Mutations in an antibody Fv modelled against bacterial CutA

The site on CutA, a bacterial divalent-cation tolerance protein, poses a problem of mixed charge. Glutamates lie among arginines and a lysine on helices and loops, with a few nonpolar side chains nearby, so a group that complements one residue may repel its neighbor. All structures and binding outcomes here are computed predictions, not measurements.

Target sequence: MSEEKPEKATIIVVCCTCPQEKAAELARFVIESQLAACVNILPEVRSIYRWNDKICDETESLLLIKTGQANYAELERSLRERHPYEVPEIVAIPIERGLPDYLQWVASCIGTDACAG

Starting Fv: VH: DVQLQESGPSLVKPSQTLSLTCSVTGDSVSGLNWSWIRKFPGNRLEYMGYVDSSGKYYYNPSLKSRISITRDTSKNQYYLDLNSVTTEDTATYYCANMVGTYWGQGTLVTVSA VL: DIVLTQSPATLSVTPGNSVSLSCRASQSVNFLLHWYQQKSHESPRLLIKYASQLESGIPSRFSGSGSGTDFTLSINSVETEDFGMYFCQQSNNDPRTFGGGTKLEIK

Co-folded model of the target and the binder:
């Protein structure tokens, strides 16, 4: 049932790759700062890319960060500041649909409501 | 809010080691990326080196093995050591984060007999 | 080392007029070129990052353009507070390097 505003949050998944040794630190930071509700860490991904005309092949971690669209700008700024890379991968993917109870929980962790236990 | 402040001697004799401290408040020194930059008389800027948040260090080859950048997480500080200084190392020294959004006020270091 | 050549070395302008400052790189730096302002007795202030991204808190009269080797900082309707030194800086290659600077002064 719709309540009188505030506006419902649009929930997104933010993908961020990082060195394996930074993954837990970054994930914990965004949760503790209430910039996200949940972070999945894929601890080992293989990244193949071109940089300065060389093909790079590196082992990294991938963070899947569940947050609201309204938090994206501050999340991006905070991640960029802490990320050791010059041009870190930080991209948002909209969630077309999801379990309503889960999406509501995400919104409660990052919005005007505290994430109650 | 992140703030940086340089401290150290304002006068160093030739052949000695110049040692500067950057005190960081508002965030952890181990969580961000930090650099040292100096400005010579005549408005020439030099990027001396940096340490990224993964702990990897990068030094300007013009400084060869004379430069060392270190961190102390317990004091929330990072440091510049420049060995074997000459009068050509006279400059204003700045600490800054790597992306350049936070800067210390700068400290003038004169190398003179 | 990548050499950044800034021109002109000095630019005299009457407040209210617009100006453009040039930075040329000795080899491509892609979009990894940044612009700083430094006034007397102050630390550098980041204006433009990654060629064209305006830093938060910087007036919209500042803009940046270019890629590869040729970059421009534009100031639309210069104000008296804009006088000072302007430096470009590249982060594409280590060592990171600065240009020699352009002094913007009142005509």
């Amino acid at each position: 049932m719709s309540e009188e505003k505030p506006e419902k949050a649009t929930i997104i998944v933010v993908c961020c790759t990082c060195p394996q040794e930074k993954a837990a630190e970054l994930a914990r930071f965004v949760i503790e700062s209430q910039l996200a509700a949940c972070v999945n860490i894929l601890p080992e991904v293989r990244s193949i890319y071109r940089w300065n005309d060389k093909i790079c092949d590196e082992t990294e971690s991938l963070l899947l960060i569940k947050t609201g669209q309204a938090n994206y700008a501050e999340l991006e700024r905070s991640l960029r500041e802490r990320h050791p890379y010059e041009v870190p991968e930080i991209v948002a993917i909209p969630i077309e649909r999801g379990l309503p109870d889960y999406l509501q929980w995400v919104a409660s962790c990052i919005g005007t409501d505290a994430c109650a236990g | 809010d992140v703030q940086l402040q340089e401290s150290g001697p304002s006068l160093v004799k030739p052949s000695q080691t110049l040692s500067l401290t950057c005190s960081v408040t508002g965030d952890s020194v181990s969580g961000l990326n930090w650099s040292w930059i100096r400005k010579f008389p005549g408005n020439r800027l030099e990027y001396m080196g940096y340490v990224d948040s993964s702990g990897k260090y990068y030094y300007n080859p013009s400084l060869k093995s004379r430069i060392s950048i270190t961190r102390d997480t317990s004091k929330n500080q990072y440091y510049l050591d420049l060995n074997s200084v000459t009068t050509e190392d006279t400059a204003t020294y700045y600490c800054a984060n790597m992306v350049g959004t936070y800067w210390g006020q700068g400290t003038l270091v004169t190398v003179s007999a | 080392d990548i050499v950044l050549t800034q021109s002109p070395a000095t630019l005299s302008v009457t407040p209210g007029n617009s100006v453009s400052l040039s930075c040329r790189a000795s080899q491509s730096v892609n979009f990894l070129l940044h612009w700083y302002q430094q006034k007397s007795h102050e630390s550098p202030r980041l204006l433009i990052k990654y060629a064209s991204q305006l830093e938060s808190g910087i007036p919209s009269r500042f803009s940046g353009s270019g890629s590869g080797t040729d970059f421009t900082l534009s100031i639309n309707s210069v104000e008296t507070e804009d006088f000072g030194m302007y430096f470009c800086q590249q982060s594409n290659n280590d060592p990171r390097t600065f240009g020699g600077g352009t002094k913007l002064e009142i005509k």

Numbering is sequential along each chain. Binder residues are marked VH or VL, and each trial is compared with the parent, the best design up to that point.

Trial 1 combines VH Asn33→Arg and VH Asp52→Thr. The asparagine hydrogen-bonds to the backbone of target Glu81 and His83, and the aspartate rests against target Pro84. Predicted binding is much weaker, and the pair is discarded. The variant cannot be placed on the target with confidence. Arginine may be too long for a position so near the target backbone, although either mutation could be responsible.

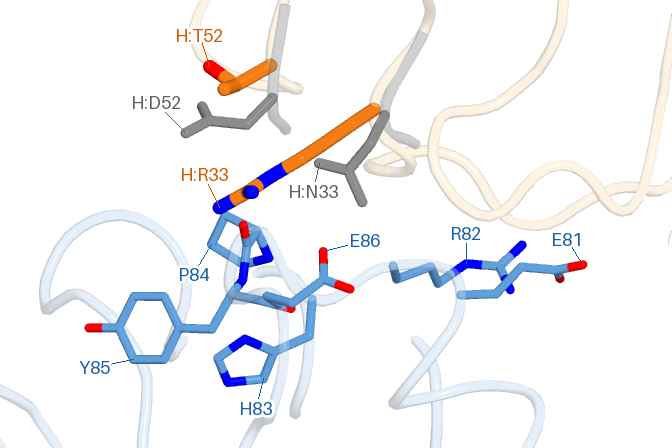
VH Asn33→Arg and VH Asp52→Thr are overlaid on the parent's pose near target Glu81, His83 and Pro84, with old side chains gray, new ones orange and target residues blue. The close-ups each come from a single predicted structure, whose polar contacts are dashed; only those that persist from model to model count as bonds in the text.

Trial 2 makes VL His34→Ile, replacing a CDR-L1 residue that only grazes target Glu86. Predicted binding is essentially unchanged, so the parent stays. Isoleucine makes no lasting contact, and small gains and losses elsewhere appear to cancel. The histidine probably contributes little.

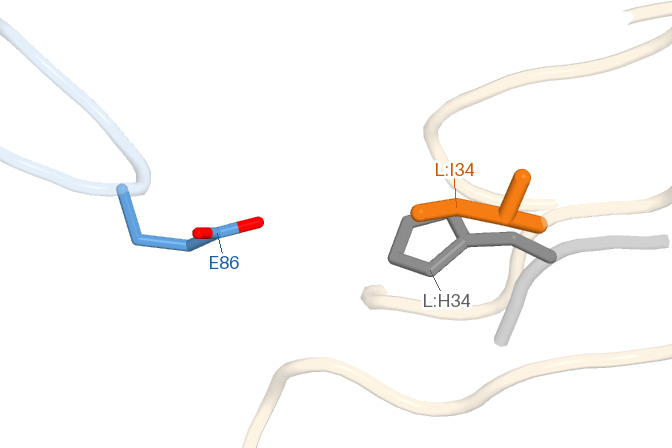
VL His34→Ile is shown with target Glu86.

In trial 3, VH Gly31→Ala alters a CDR-H1 residue in faint contact with target Lys22, Glu25 and Arg82. The variant has stronger predicted binding and becomes the parent. Alanine keeps the same faint contacts, while VL Lys49 and VL Tyr50 both lose some contact with target Arg80. The contacts offer no clear explanation, though alanine may steady the loop by restricting its backbone.

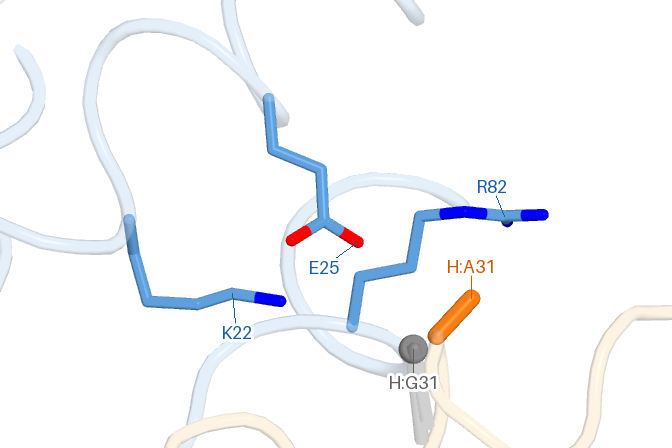
VH Gly31→Ala is shown with target Lys22, Glu25 and Arg82.

Trial 4 pairs VH Tyr57→Ile with the framework mutation VL Lys49→Asp. Neither old residue consistently touches the target in the parent. Predicted binding is stronger, and both mutations are carried forward. VL Asp49 forms a salt bridge with target Arg80, and VL Tyr50 again packs against that arginine, while VH Ser53 loses a hydrogen bond to target Lys22. VH Ile57 stays clear of the target. Charge pairing is the likeliest reason for the gain, but the two mutations are not tested separately.

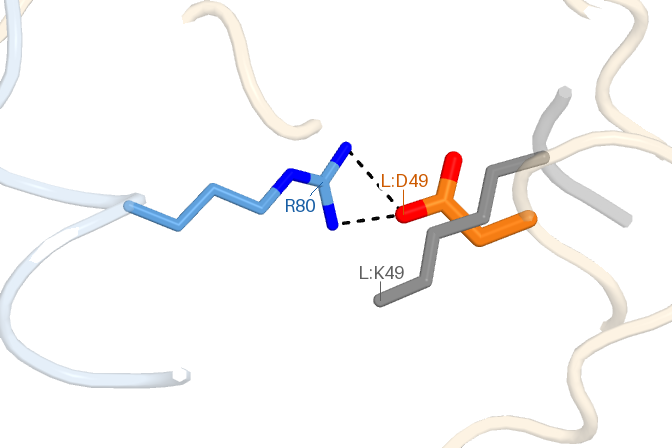
VL Lys49→Asp is shown with target Arg80.

Trial 5 introduces VL Arg96→Trp in CDR-L3, where the arginine forms a salt bridge with target Glu86. Predicted binding weakens sharply, and arginine is retained. Tryptophan only brushes the glutamate. A bulky neutral ring probably leaves that carboxylate without the countercharge it needs at the interface.

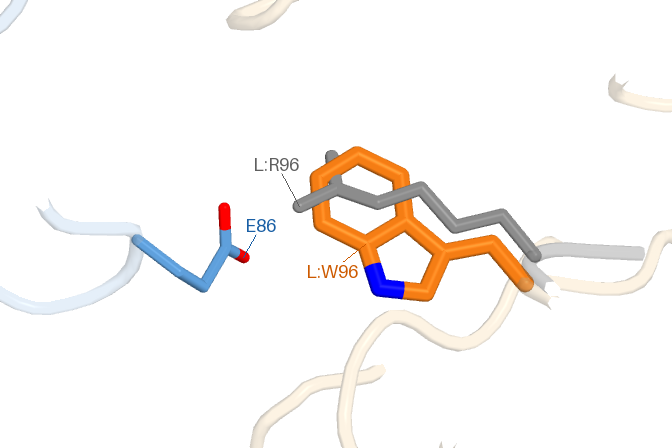
VL Arg96→Trp is shown with target Glu86.

Trial 6 tests VH Tyr58→Thr at a CDR-H2 position with no persistent target contact. Predicted binding is about the same, and the mutation is not adopted. Threonine also sits away from the target, which probably explains the tolerance. VH Ser53 regains its hydrogen bond to target Lys22 without evident benefit.

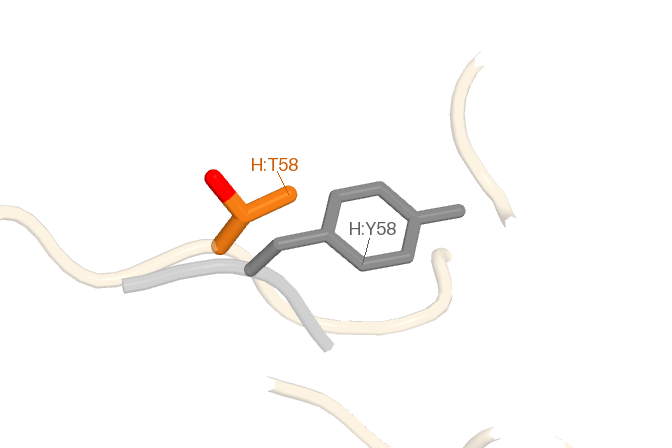
VH Tyr58→Thr is shown, with no target residue near enough to draw.

Trial 7 combines VH Ala31→Ser and VL Asp49→Lys. The alanine lightly touches target Lys22, Glu25 and Arg82, and the aspartate pairs with target Arg80. The result is weaker predicted binding, so the parent stands. Serine keeps the light contacts, but lysine makes no stable one, and VL Tyr50 gains a hydrogen bond to target Glu86. The lost salt bridge is a plausible cause, consistent with trial 4, though serine may share the cost.

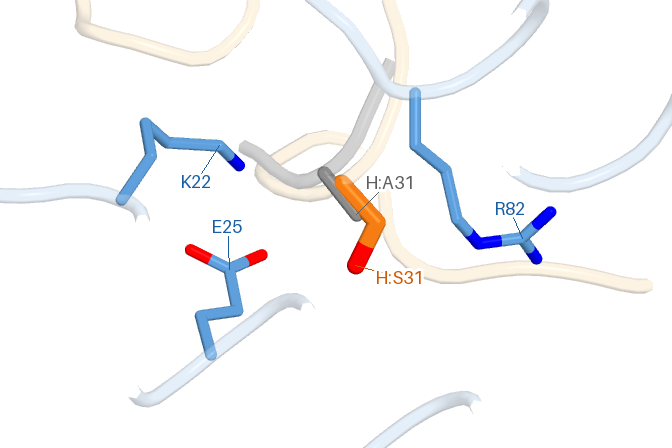
VH Ala31→Ser is shown with target Lys22, Glu25 and Arg82.

In trial 8, VH Ser30→Val accompanies VL Leu32→Arg. The serine skims target Lys22 and Glu25, while the leucine packs against target Glu86 and Val87. Predicted binding is far weaker, and neither mutation is kept. No reliable binding arrangement emerges. A long, charged side chain may fit poorly against the valine, even with a glutamate nearby, but an effect of VH Val30 cannot be excluded.

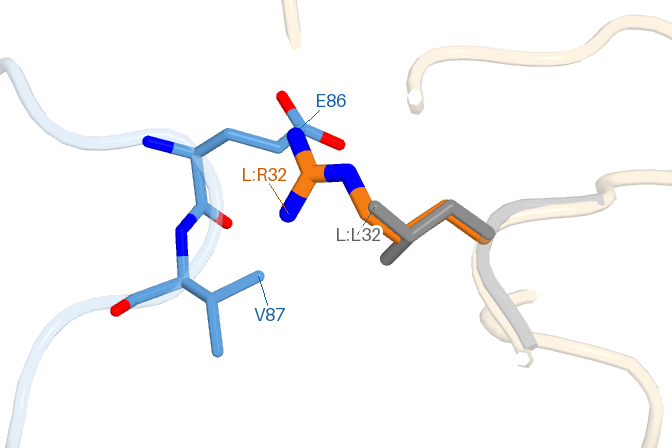
VL Leu32→Arg is overlaid on the parent's pose beside target Glu86 and Val87.

Trial 9 makes VH Val99→Leu and VL Tyr50→Arg. The valine, in CDR-H3, lies against target Arg80 and Glu81. The tyrosine packs against Arg80 and hydrogen-bonds both to it and to the backbone of target Glu86. Predicted binding strengthens, making this variant the parent. Leucine keeps the valine's partners, while arginine gives up the hydrogen bonds and lies against Arg80 despite their shared charge. The contacts do not readily account for the gain. Leucine may fill the space better, and neighboring VL Asp49 may offset the repulsion, but neither mutation can be credited alone.

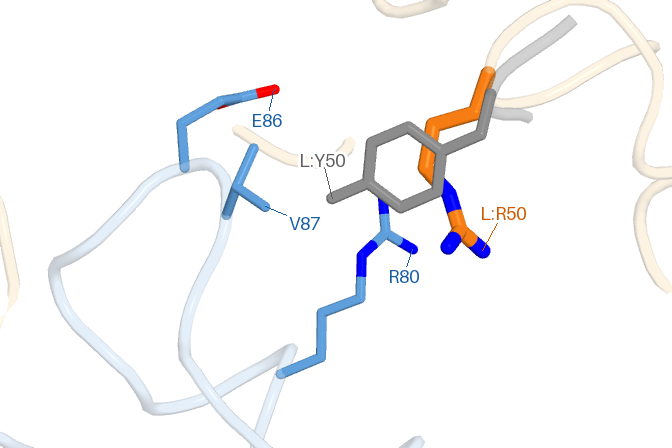
VL Tyr50→Arg is shown with target Arg80, Glu86 and Val87.

Trial 10 applies VL Leu32→Glu alone, at the leucine that covers target Glu86 and Val87. Predicted binding is weaker, and leucine stays. The glutamate loses that packing and brings a negative charge close to Glu86. Together with trial 8, this suggests that the position suits a nonpolar side chain better than either charge.

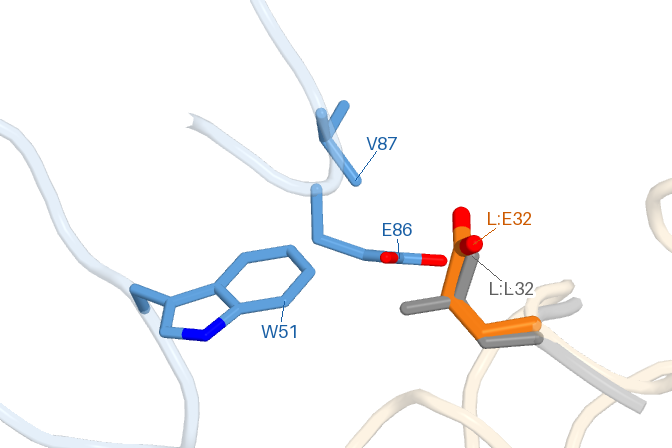
VL Leu32→Glu is shown with target Trp51, Glu86 and Val87.

Trial 11 joins VH Leu99→Lys with VL Asp49→Glu. The leucine contacts target Arg80 and Glu81, and the aspartate is salt-bridged to Arg80. This pair weakens predicted binding and is dropped. Glutamate preserves the bridge, but lysine loses the packing and places its positive charge near Arg80, against which VL Arg50 no longer packs. Lysine is the likelier cause, although the longer acid may also disturb the fit.

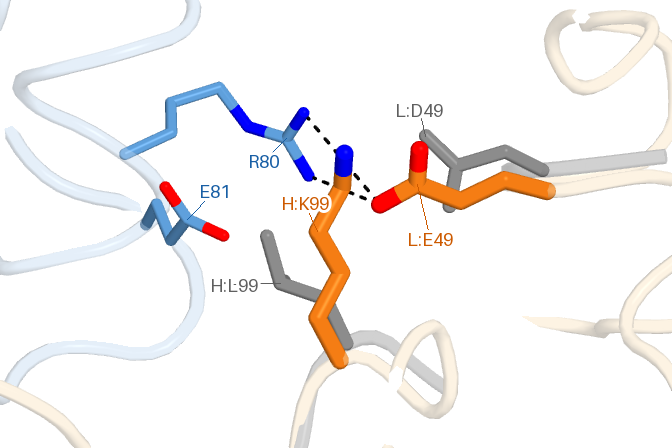
VH Leu99→Lys and VL Asp49→Glu are shown with target Arg80 and Glu81.

Trial 12 combines VH Tyr102→Ala and VL Arg50→Tyr. The VH tyrosine hydrogen-bonds to target Glu81, and the VL arginine lies against target Arg80. Predicted binding is weaker than in the parent, which is retained. Alanine has no regular target contact, while the restored VL Tyr50 hydrogen-bonds to target Glu86, including its backbone. These bonds apparently do not make up for the lost contacts with Glu81 and Arg80, whose separate costs are unknown.

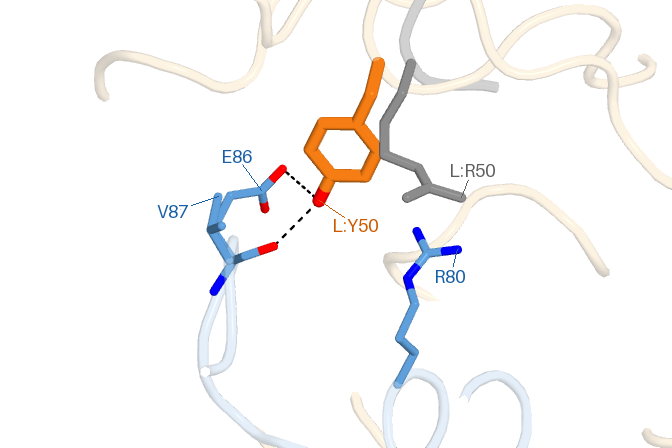
VL Arg50→Tyr is shown with target Arg80, Glu86 and Val87.

In trial 13, VH Ala31→Ser is paired with VH Ser53→Ile. The alanine sits loosely by target Lys22, Glu25 and Arg82, and the serine hydrogen-bonds to the Arg82 backbone. Predicted binding weakens, and both mutations are set aside. The new serine hydrogen-bonds to Glu25, and isoleucine packs against target Lys22, Arg82 and Pro84. VH Ser30 and VH Ser54 gain hydrogen bonds to target Lys22 and Glu21, respectively, while VH Asn33 loses its bond to the target Glu81 backbone. The added contacts may not repay the cost of stripping water from charged groups.

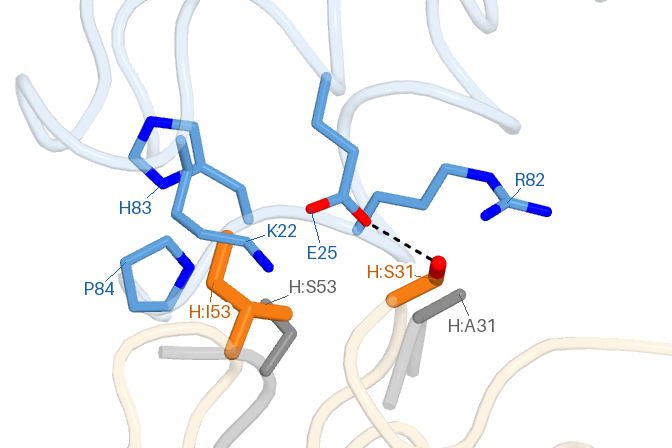
VH Ser53→Ile and VH Ala31→Ser are shown with target Lys22, Glu25, Arg82 and Pro84.

Trial 14 makes VH Asp27→Trp, replacing the CDR-H1 residue that forms a salt bridge with target Arg82. Predicted binding is much weaker, so aspartate remains. Tryptophan packs against target Phe29 and Arg82, and VH Asn33 again loses its bond to the Glu81 backbone. As in trial 5, aromatic bulk seems a poor substitute for a charge pair.

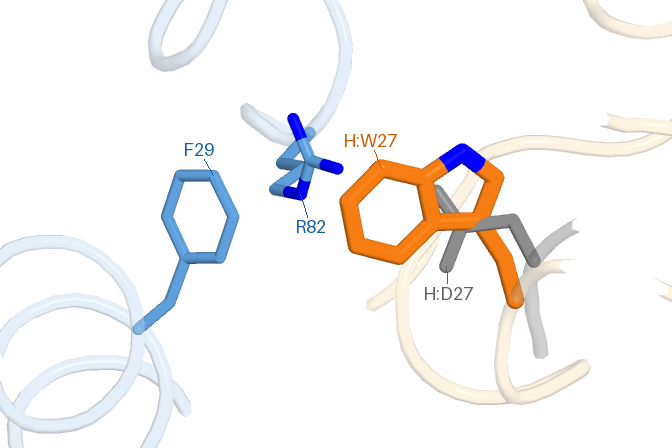
VH Asp27→Trp is shown with target Phe29 and Arg82.

Trial 15 tests VH Ser53→Val alone, removing the hydroxyl that bonds to the target Arg82 backbone. Predicted binding holds about level, and the parent is kept. Valine packs against target Lys22, Arg82 and Pro84, with the same shifts elsewhere as in trial 13, so packing apparently balances the lost hydrogen bonds. This points to VH Ser31 as the liability in trial 13, although isoleucine's extra bulk remains a possible cause.

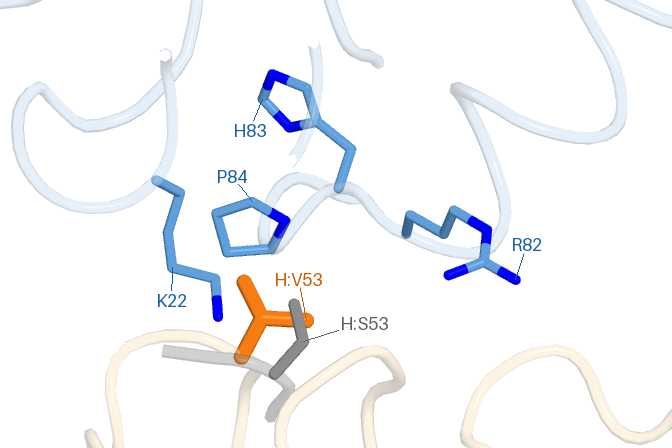
VH Ser53→Val is shown with target Lys22, Arg82, His83 and Pro84.

The best design comes from trial 9 and carries VH Gly31→Ala, Tyr57→Ile and Val99→Leu with VL Lys49→Asp and Tyr50→Arg. Its predicted binding is much stronger than that of the starting Fv, and its interface is modelled with moderate confidence.

Final Fv: VH: DVQLQESGPSLVKPSQTLSLTCSVTGDSVSALNWSWIRKFPGNRLEYMGYVDSSGKIYYNPSLKSRISITRDTSKNQYYLDLNSVTTEDTATYYCANMLGTYWGQGTLVTVSA VL: DIVLTQSPATLSVTPGNSVSLSCRASQSVNFLLHWYQQKSHESPRLLIDRASQLESGIPSRFSGSGSGTDFTLSINSVETEDFGMYFCQQSNNDPRTFGGGTKLEIK

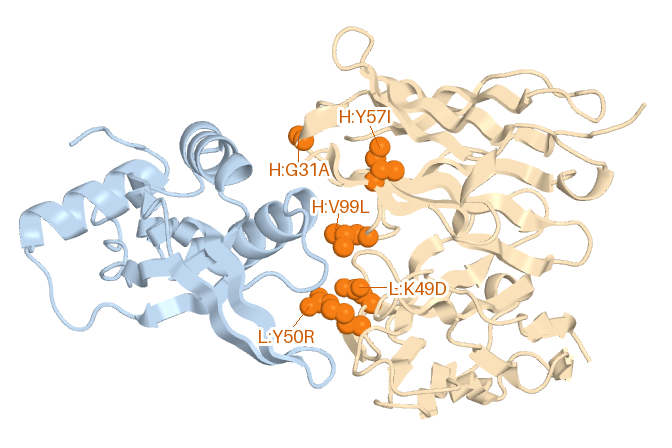
The final complex is shown with the target pale blue, the binder pale orange and side chains that differ from the start as orange spheres.

The predictions favor a binder that matches the charges along target Arg80 to Val87, with VL Arg96 opposite Glu86, VH Asp27 opposite Arg82 and, less directly tested, an acid at VL 49 opposite Arg80. They favor leucine at VL 32 against Glu86 and Val87, and alanine over glycine at VH 31. Evidence from paired mutations also supports VH Leu99 with VL Arg50 around Arg80, VH Tyr102 at Glu81, and the compact VH Asn33 and Asp52 along Glu81 to Pro84. VL 34, VH 53 and VH 58 each tolerate a substitution without gain. The changes to avoid are tryptophan in place of a salt bridge, charge at VL 32, and probably lysine near target Arg80 or serine at VH 31.